Substitutions in a nanobody designed against a DUF2283 domain-containing protein

The target was a DUF2283 domain-containing protein from unclassified Spirochaetota, possibly a single domain of it.

Target sequence: MKNLIIRDDQISLDFAVIEGEDFNSLIYAEQKGVGQNIDAMDEKGNTLTLRIDSIIDGRMVVQITEMIPPAKKPRA

Starting nanobody, numbered sequentially: QVQLVESGGGLVQAGGSLRLSCAASGSISIIRFTGWYRQAPGKQRELVAAILFGRPPLYADSVKGRFTLSRDNAKNTVYLQMNSLKPEDTAVYYCNVRSPTSYWGQGTQVTVSS

Predicted starting complex, target first:
């Protein structure tokens, strides 16, 4: 539905915090909840799979469970 | 390996206070996430308070202003100070540490009587 970009300042190692407009969209428009996966990208163009770990204080804590780099090389 | 030893639970009257401790031992290089979860009978486990590496503590709305998460890096121990306790806070409280492996304590019972 939308392209979610996770900025480096939202990331703490393999966790990230989503808040503000993105939080509102995920909760109220898309009705996402704990345990569900979210597709996203980081600022380097990596494709991220995020698992919703918890919703706390109007913030969503997610775990980055997969990171796929951009621009694939052919496999050997 | 890594062991988490939780302590500080017990029976307390409403309005009282308890301090939970979670002491980590063993080889942990970088703690990415430290959290306290709780689970009441018949309910799903919920995150109550958490510290992500390099960020200020987060609290569930239901405990904000009453619970305080702190860390003693010298003792590799995390504390949850619980003030103004309510019967609704009755649950088993679990400490969770992730680095990158997830470690859980055995849980400590907190019972708040009215």
């Amino acid at each position: 539905m939308k392209n979610l970009i996770i900025r480096d300042d939202q990331i703490s190692l393999d966790f990230a915090v989503i808040e503000g407009e993105d939080f509102n969209s995920l909760i109220y428009a898309e009705q996402k909840g704990v345990g569900q996966n979210i597709d996203a990208m980081d600022e380097k163009g990596n494709t991220l799979t995020l698992r919703i770990d918890s919703i706390i204080d109007g913030r969503m804590v997610v775990q980055i469970t997969e990171m796929i780099p951009p621009a694939k090389k052919p496999r050997a | 390996q890594v062991q988490l030893v939780e302590s500080g639970g017990g029976l307390v009257q409403a309005g009282g206070s308890l301090r939970l401790s979670c002491a980590a031992s063993g080889s942990i290089s970088i703690i990415r996430f430290t959290g306290w979860y709780r689970q009441a009978p018949g309910k799903q486990r919920e995150l109550v308070a958490a510290i992500l590496f390099g960020r200020p503590p987060l609290y569930a709305d239901s405990v904000k202003g009453r619970f305080t998460l702190s860390r003693d890096n010298a003792k590799n121990t995390v504390y949850l100070q619980m003030n103004s306790l309510k019967p609704e806070d009755t649950a088993v409280y679990y400490c969770n540490v992730r680095s990158p492996t997830s470690y859980w304590g055995q849980g400590t019972q907190v019972t708040v009587s009215s």

All structures, and all gains, losses and neutral effects described here, were computed rather than measured.

The first step changed the binder's F to P at position 33 in CDR1 and Y to F at position 59 in CDR2, and ranked lower than the starting design. F33 had packed against target F15, while Y59 only grazed target I56. The variant could not be placed reliably on the target. Proline removes the aromatic ring and constrains the backbone, a plausible cost, but the two substitutions were not separated.

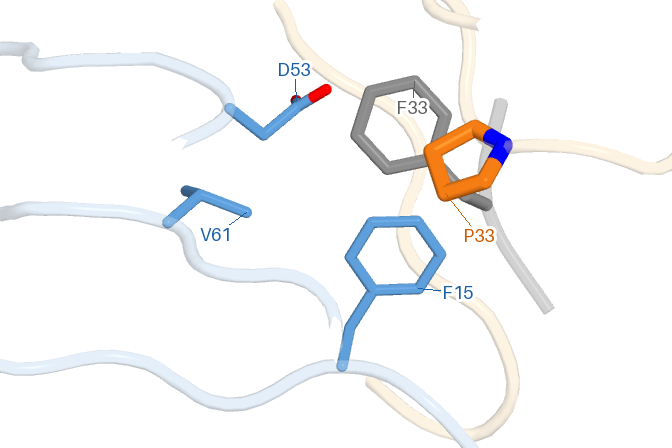
F to P at binder position 33 with target F15, D53 and V61; in close-ups the old side chain is gray, the new one orange and target residues blue. These views use one predicted model apiece and draw its polar contacts as dashes; the text goes by what most predictions agree on, which may be fewer bonds.

Combining R to Y at position 32 in CDR1 with R to Q at position 98 in CDR3 was predicted to be neutral, and the starting design was kept. Binder R32 and R98 had formed salt bridges with target D14 and D53, respectively. Y32 retained packing on target L13 and hydrogen-bonded to the backbone of S12, while Q98 lay against D14 and F15. The pose shifted, bringing binder Y37 against target D53 and binder R55 into a salt bridge with target E19. These gains may have offset the lost charge pairs.

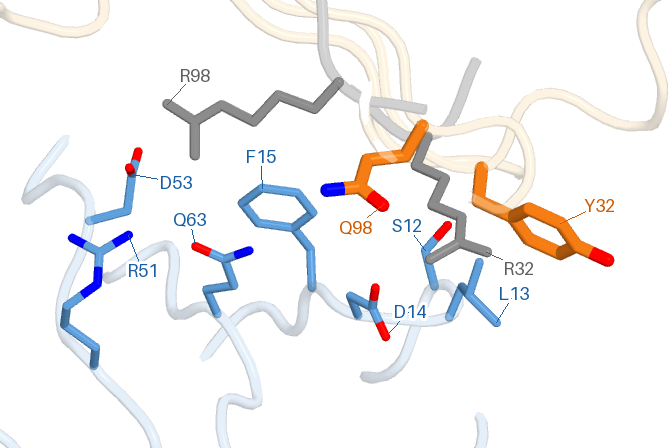
R to Y at position 32 and R to Q at position 98, with target S12, L13, D14, F15 and D53.

R to Y at position 32, paired with F to N at position 53 in CDR2, also left the ranking about level and was not adopted. Binder F53 had made a backbone hydrogen bond to target S12 and packed on L13, whereas the smaller N53 hardly reached S12. Y32 made both of those contacts but gave up the salt bridge to target D14. In the shifted pose, tyrosine appeared to take over the role of F53.

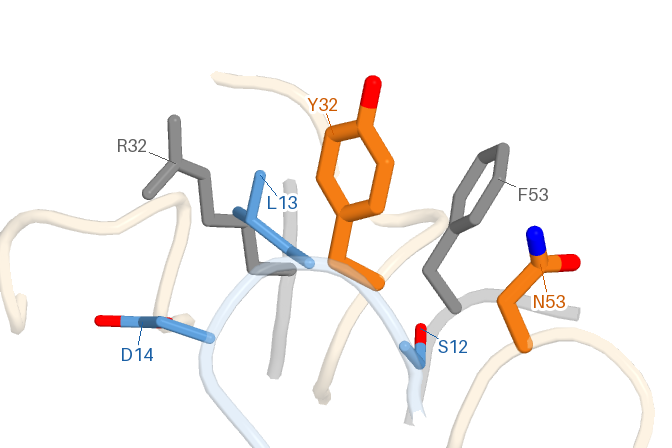
R to Y at position 32 and F to N at position 53, with target S12, L13 and D14.

With R to T at position 32 and L to F at position 58 in CDR2, predicted affinity was lower. No dependable pose emerged. Threonine cannot reproduce the salt bridge to target D14, and phenylalanine adds bulk where binder L58 met target I56. Either could have been responsible.

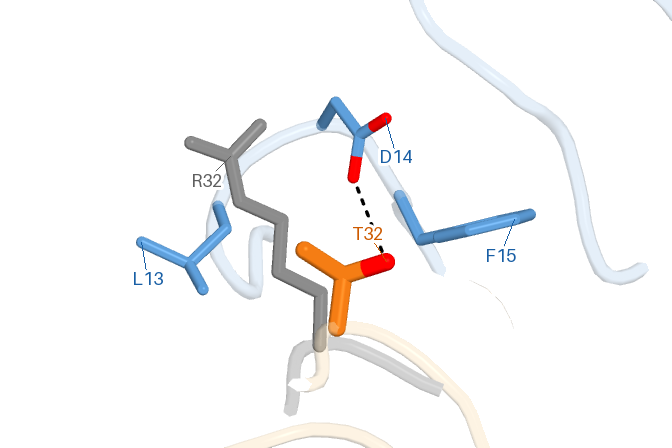
R to T at position 32, with target L13, D14 and F15.

The next step, L to I at position 58 with Y to V at position 59, was predicted to be deleterious. Both original residues lay by target I56, although only L58 packed against it appreciably. Branching close to the backbone may have disturbed that fit, but the pose was too uncertain to show how.

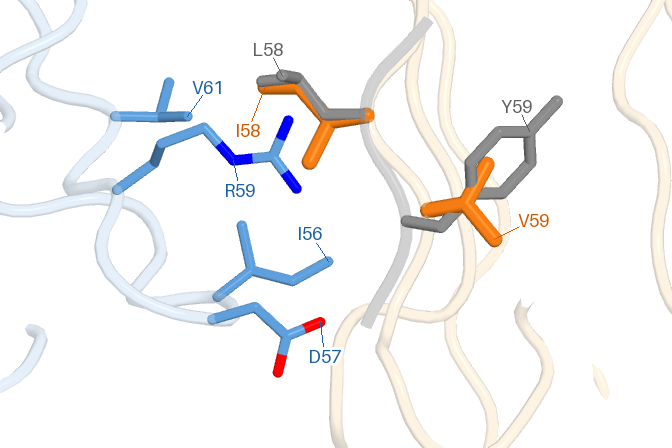
L to I at position 58 and Y to V at position 59, with target I56, D57, R59 and V61.

S to G at position 29 in CDR1 made little difference to the ranking. Neither residue contacted the target consistently, and the starting design remained the best design so far.

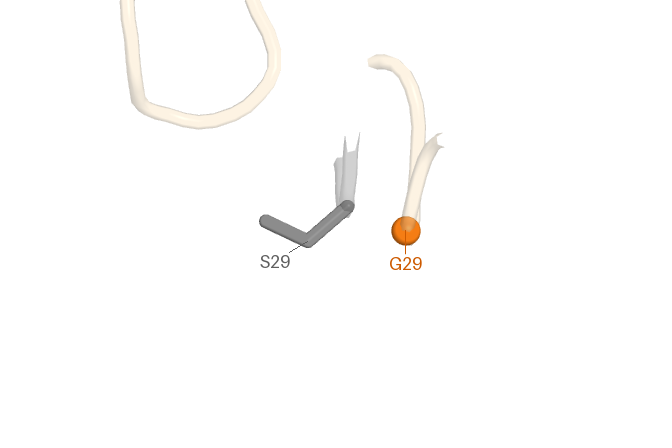
S to G at position 29, with no target residue near enough to be drawn.

R to M at position 55 in CDR2, together with Y to V at position 59, ranked higher, and both were carried forward. Binder R55 had hydrogen-bonded to the backbone of target D9 and rested on S12. The flexible, nonpolar M55 instead packed on target Q10, S12 and V17. Binder V59 gained a backbone hydrogen bond to target R59, and binder R98 no longer sat close to the like-charged target R51. Since V59 had also appeared in a lower-ranking pair, its effect could not be judged apart from the accompanying substitution.

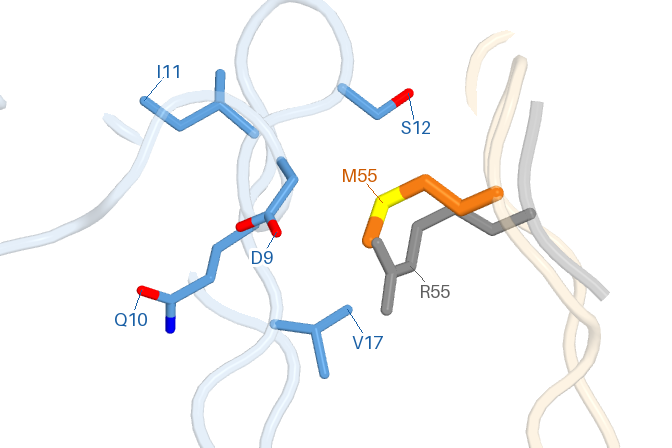
R to M at position 55, with target D9, Q10, S12 and V17.

L to I at position 52 in CDR2 was predicted to be neutral against this new best design so far and was not retained. Leucine had packed on target S12, F15 and V61, while isoleucine kept only V61. The narrower contact carried no evident penalty, suggesting some tolerance of aliphatic shape here.

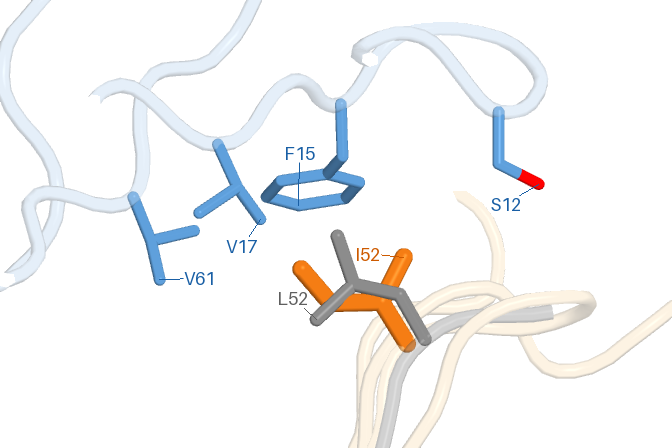
L to I at position 52, with target S12, F15, V17 and V61.

Predicted affinity was far lower after I to M at position 30 in CDR1 and L to P at position 58, and the binder had no reliable placement. Binder I30 had only brushed target L13, but L58 by then packed on target V17, I56 and R59. Losing that leucine to a short, rigid proline was the likelier cause, though it was not tested alone.

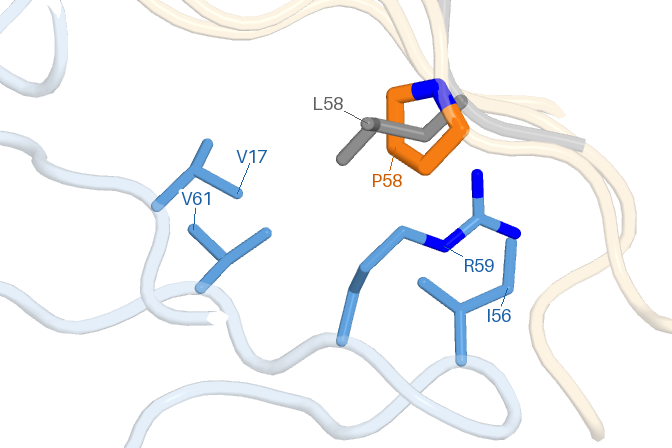
L to P at position 58, with the variant laid onto the earlier design's pose, beside target V17, I56, R59 and V61.

Substituting F to H at position 53 gave an essentially unchanged ranking, so F53 stayed. Histidine preserved both the backbone hydrogen bond to target S12 and the packing on L13. A more polar ring evidently could serve the same purpose.

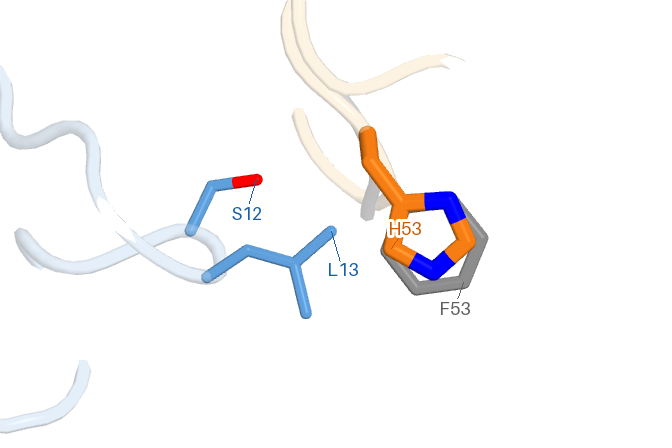
F to H at position 53, with target S12 and L13.

R to L at position 98 was predicted to be strongly deleterious. Arginine had packed on target F15 while pairing with D53, and the leucine variant yielded no trustworthy pose. Leucine might suit F15, but it offers nothing to the neighboring carboxylate, which probably lost its polar partner.

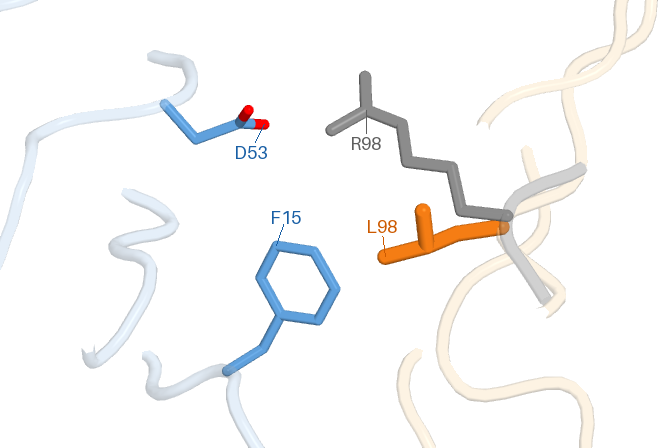
R to L at position 98, with the variant laid onto the earlier design's pose, beside target F15 and D53.

A variant with R to V at position 32 and F to M at position 33 ranked lower. Binder R32 had lain along target L13, D14 and F15, forming its salt bridge with D14, and F33 had covered target F15 and V61. Removing the charge and the ring together may have loosened this stretch of CDR1, but the uncertain pose left their shares unresolved.

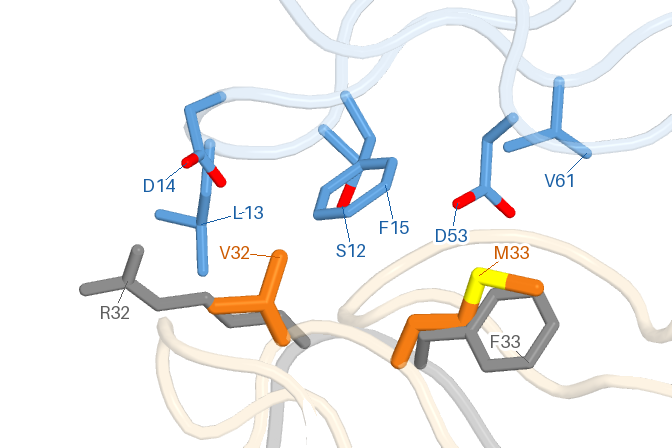
R to V at position 32 and F to M at position 33, with target L13, D14, F15 and V61.

R to H at position 98 ranked far higher and became part of the best design so far. Histidine kept the packing on target F15 and replaced the salt bridge to D53 with a hydrogen bond. The gain came despite lost contacts between binder L52 and target S12, and between binder M55 and target Q10. A compact polar ring may fit between the aromatic and acidic residues better than arginine, while supplying the hydrogen bond that leucine could not. The contacts alone did not explain the size of the gain.

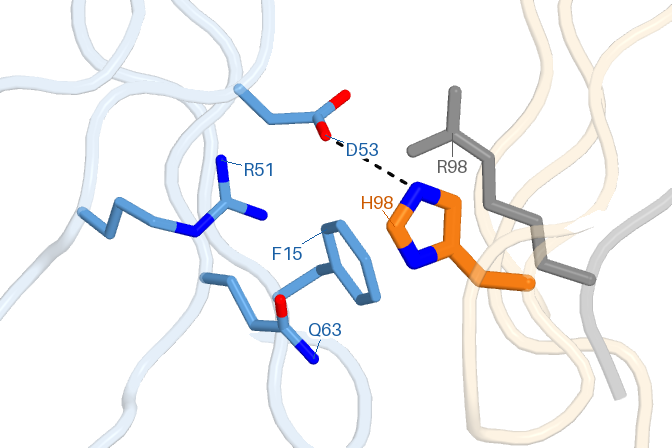
R to H at position 98, with target F15, R51, D53 and Q63.

For F to L at position 33, predicted affinity was far lower, and F33 was kept. The phenylalanine had packed on target F15 and V61, and the variant could not be positioned with confidence. In this sequence, the smaller leucine may have covered that hydrophobic patch less well.

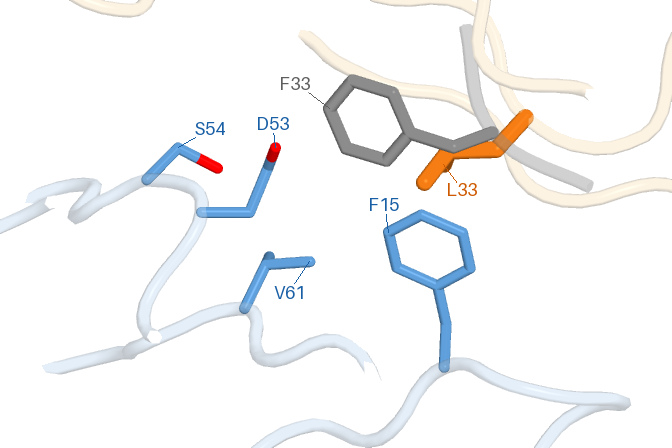
F to L at position 33, with the variant laid onto the earlier design's pose, beside target F15, D53, S54 and V61.

F to L at position 33 combined with F to Y at position 53 was predicted to be beneficial, and both were carried forward. L33 packed on target F15 and V61 as phenylalanine had, so a ring was not essential there. Binder Y53 kept the backbone hydrogen bond to target S12 and the packing on L13, and binder L52 regained contact with S12. Only the tyrosine's hydroxyl distinguished this variant from the preceding one, so Y53 reversed the outcome in the presence of L33. The nearly unchanged contacts did not reveal why, and Y53 was not tested alone.

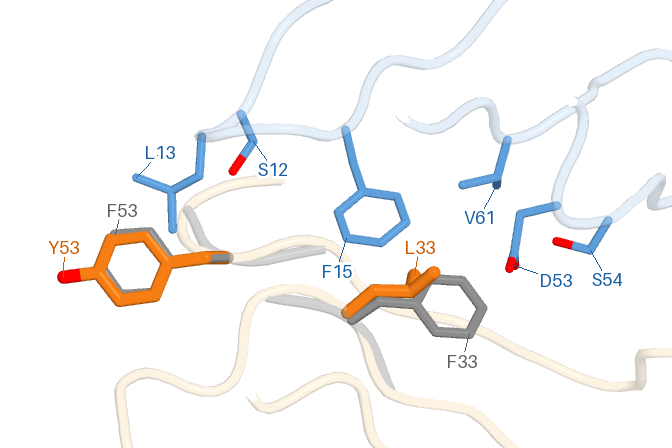
F to L at position 33 and F to Y at position 53, with target S12, L13, F15 and V61.

I to L at position 30 ranked lower and was not kept. Isoleucine had made marginal contact with target L13, and leucine made no consistent contact. Binder M55 regained target Q10, but binder L52 lost target A16 and binder L58 lost target V17. The cost may therefore have been indirect, through altered seating of CDR2.

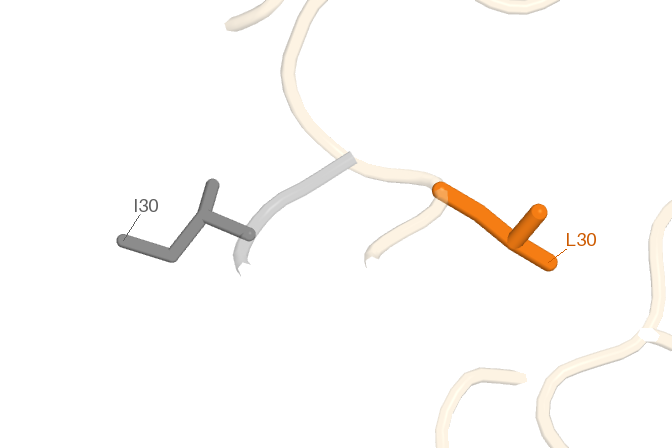
I to L at position 30, with the old binder laid onto the new pose and no target residue near enough to be drawn.

The best design overall carried L33, Y53, M55, V59 and H98. It ranked far higher than the starting design, and its interface was predicted with confidence.

Final sequence: QVQLVESGGGLVQAGGSLRLSCAASGSISIIRLTGWYRQAPGKQRELVAAILYGMPPLVADSVKGRFTLSRDNAKNTVYLQMNSLKPEDTAVYYCNVHSPTSYWGQGTQVTVSS

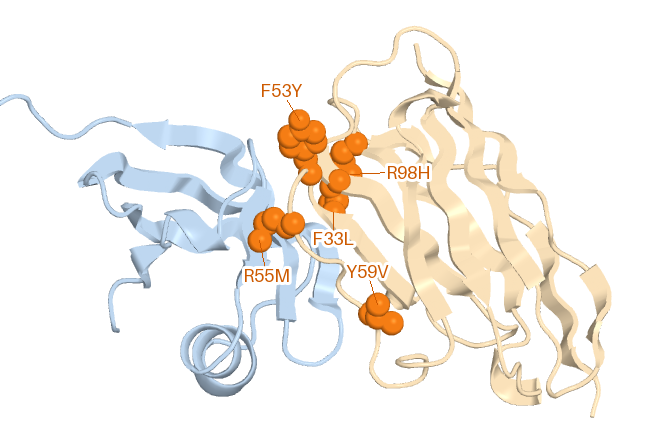
The final complex, with the target pale blue, the binder pale orange and side chains that differ from the start as orange spheres.

For this target, the predictions favored hydrophobic cover of F15, V17, I56 and V61, supplied by leucines at binder positions 33, 47, 52 and 58, with L33 favored only alongside Y53. At binder position 98 they favored histidine, which both packed on target F15 and hydrogen-bonded to D53. An aromatic ring at position 53 suited target L13, and R32 paired with target D14, although variants with Y32 ranked comparably in shifted poses. M55 and V59 were favored as a pair, with backbone hydrogen bonds from binder positions 53, 59 and 61 to target S12, R59 and D57 completing the interface. The predictions argued against leucine at position 98 or 30, and against L33 with F53. Less certainly, because the substitutions came in pairs, they also argued against proline at position 33, threonine or valine at position 32, and replacing L58.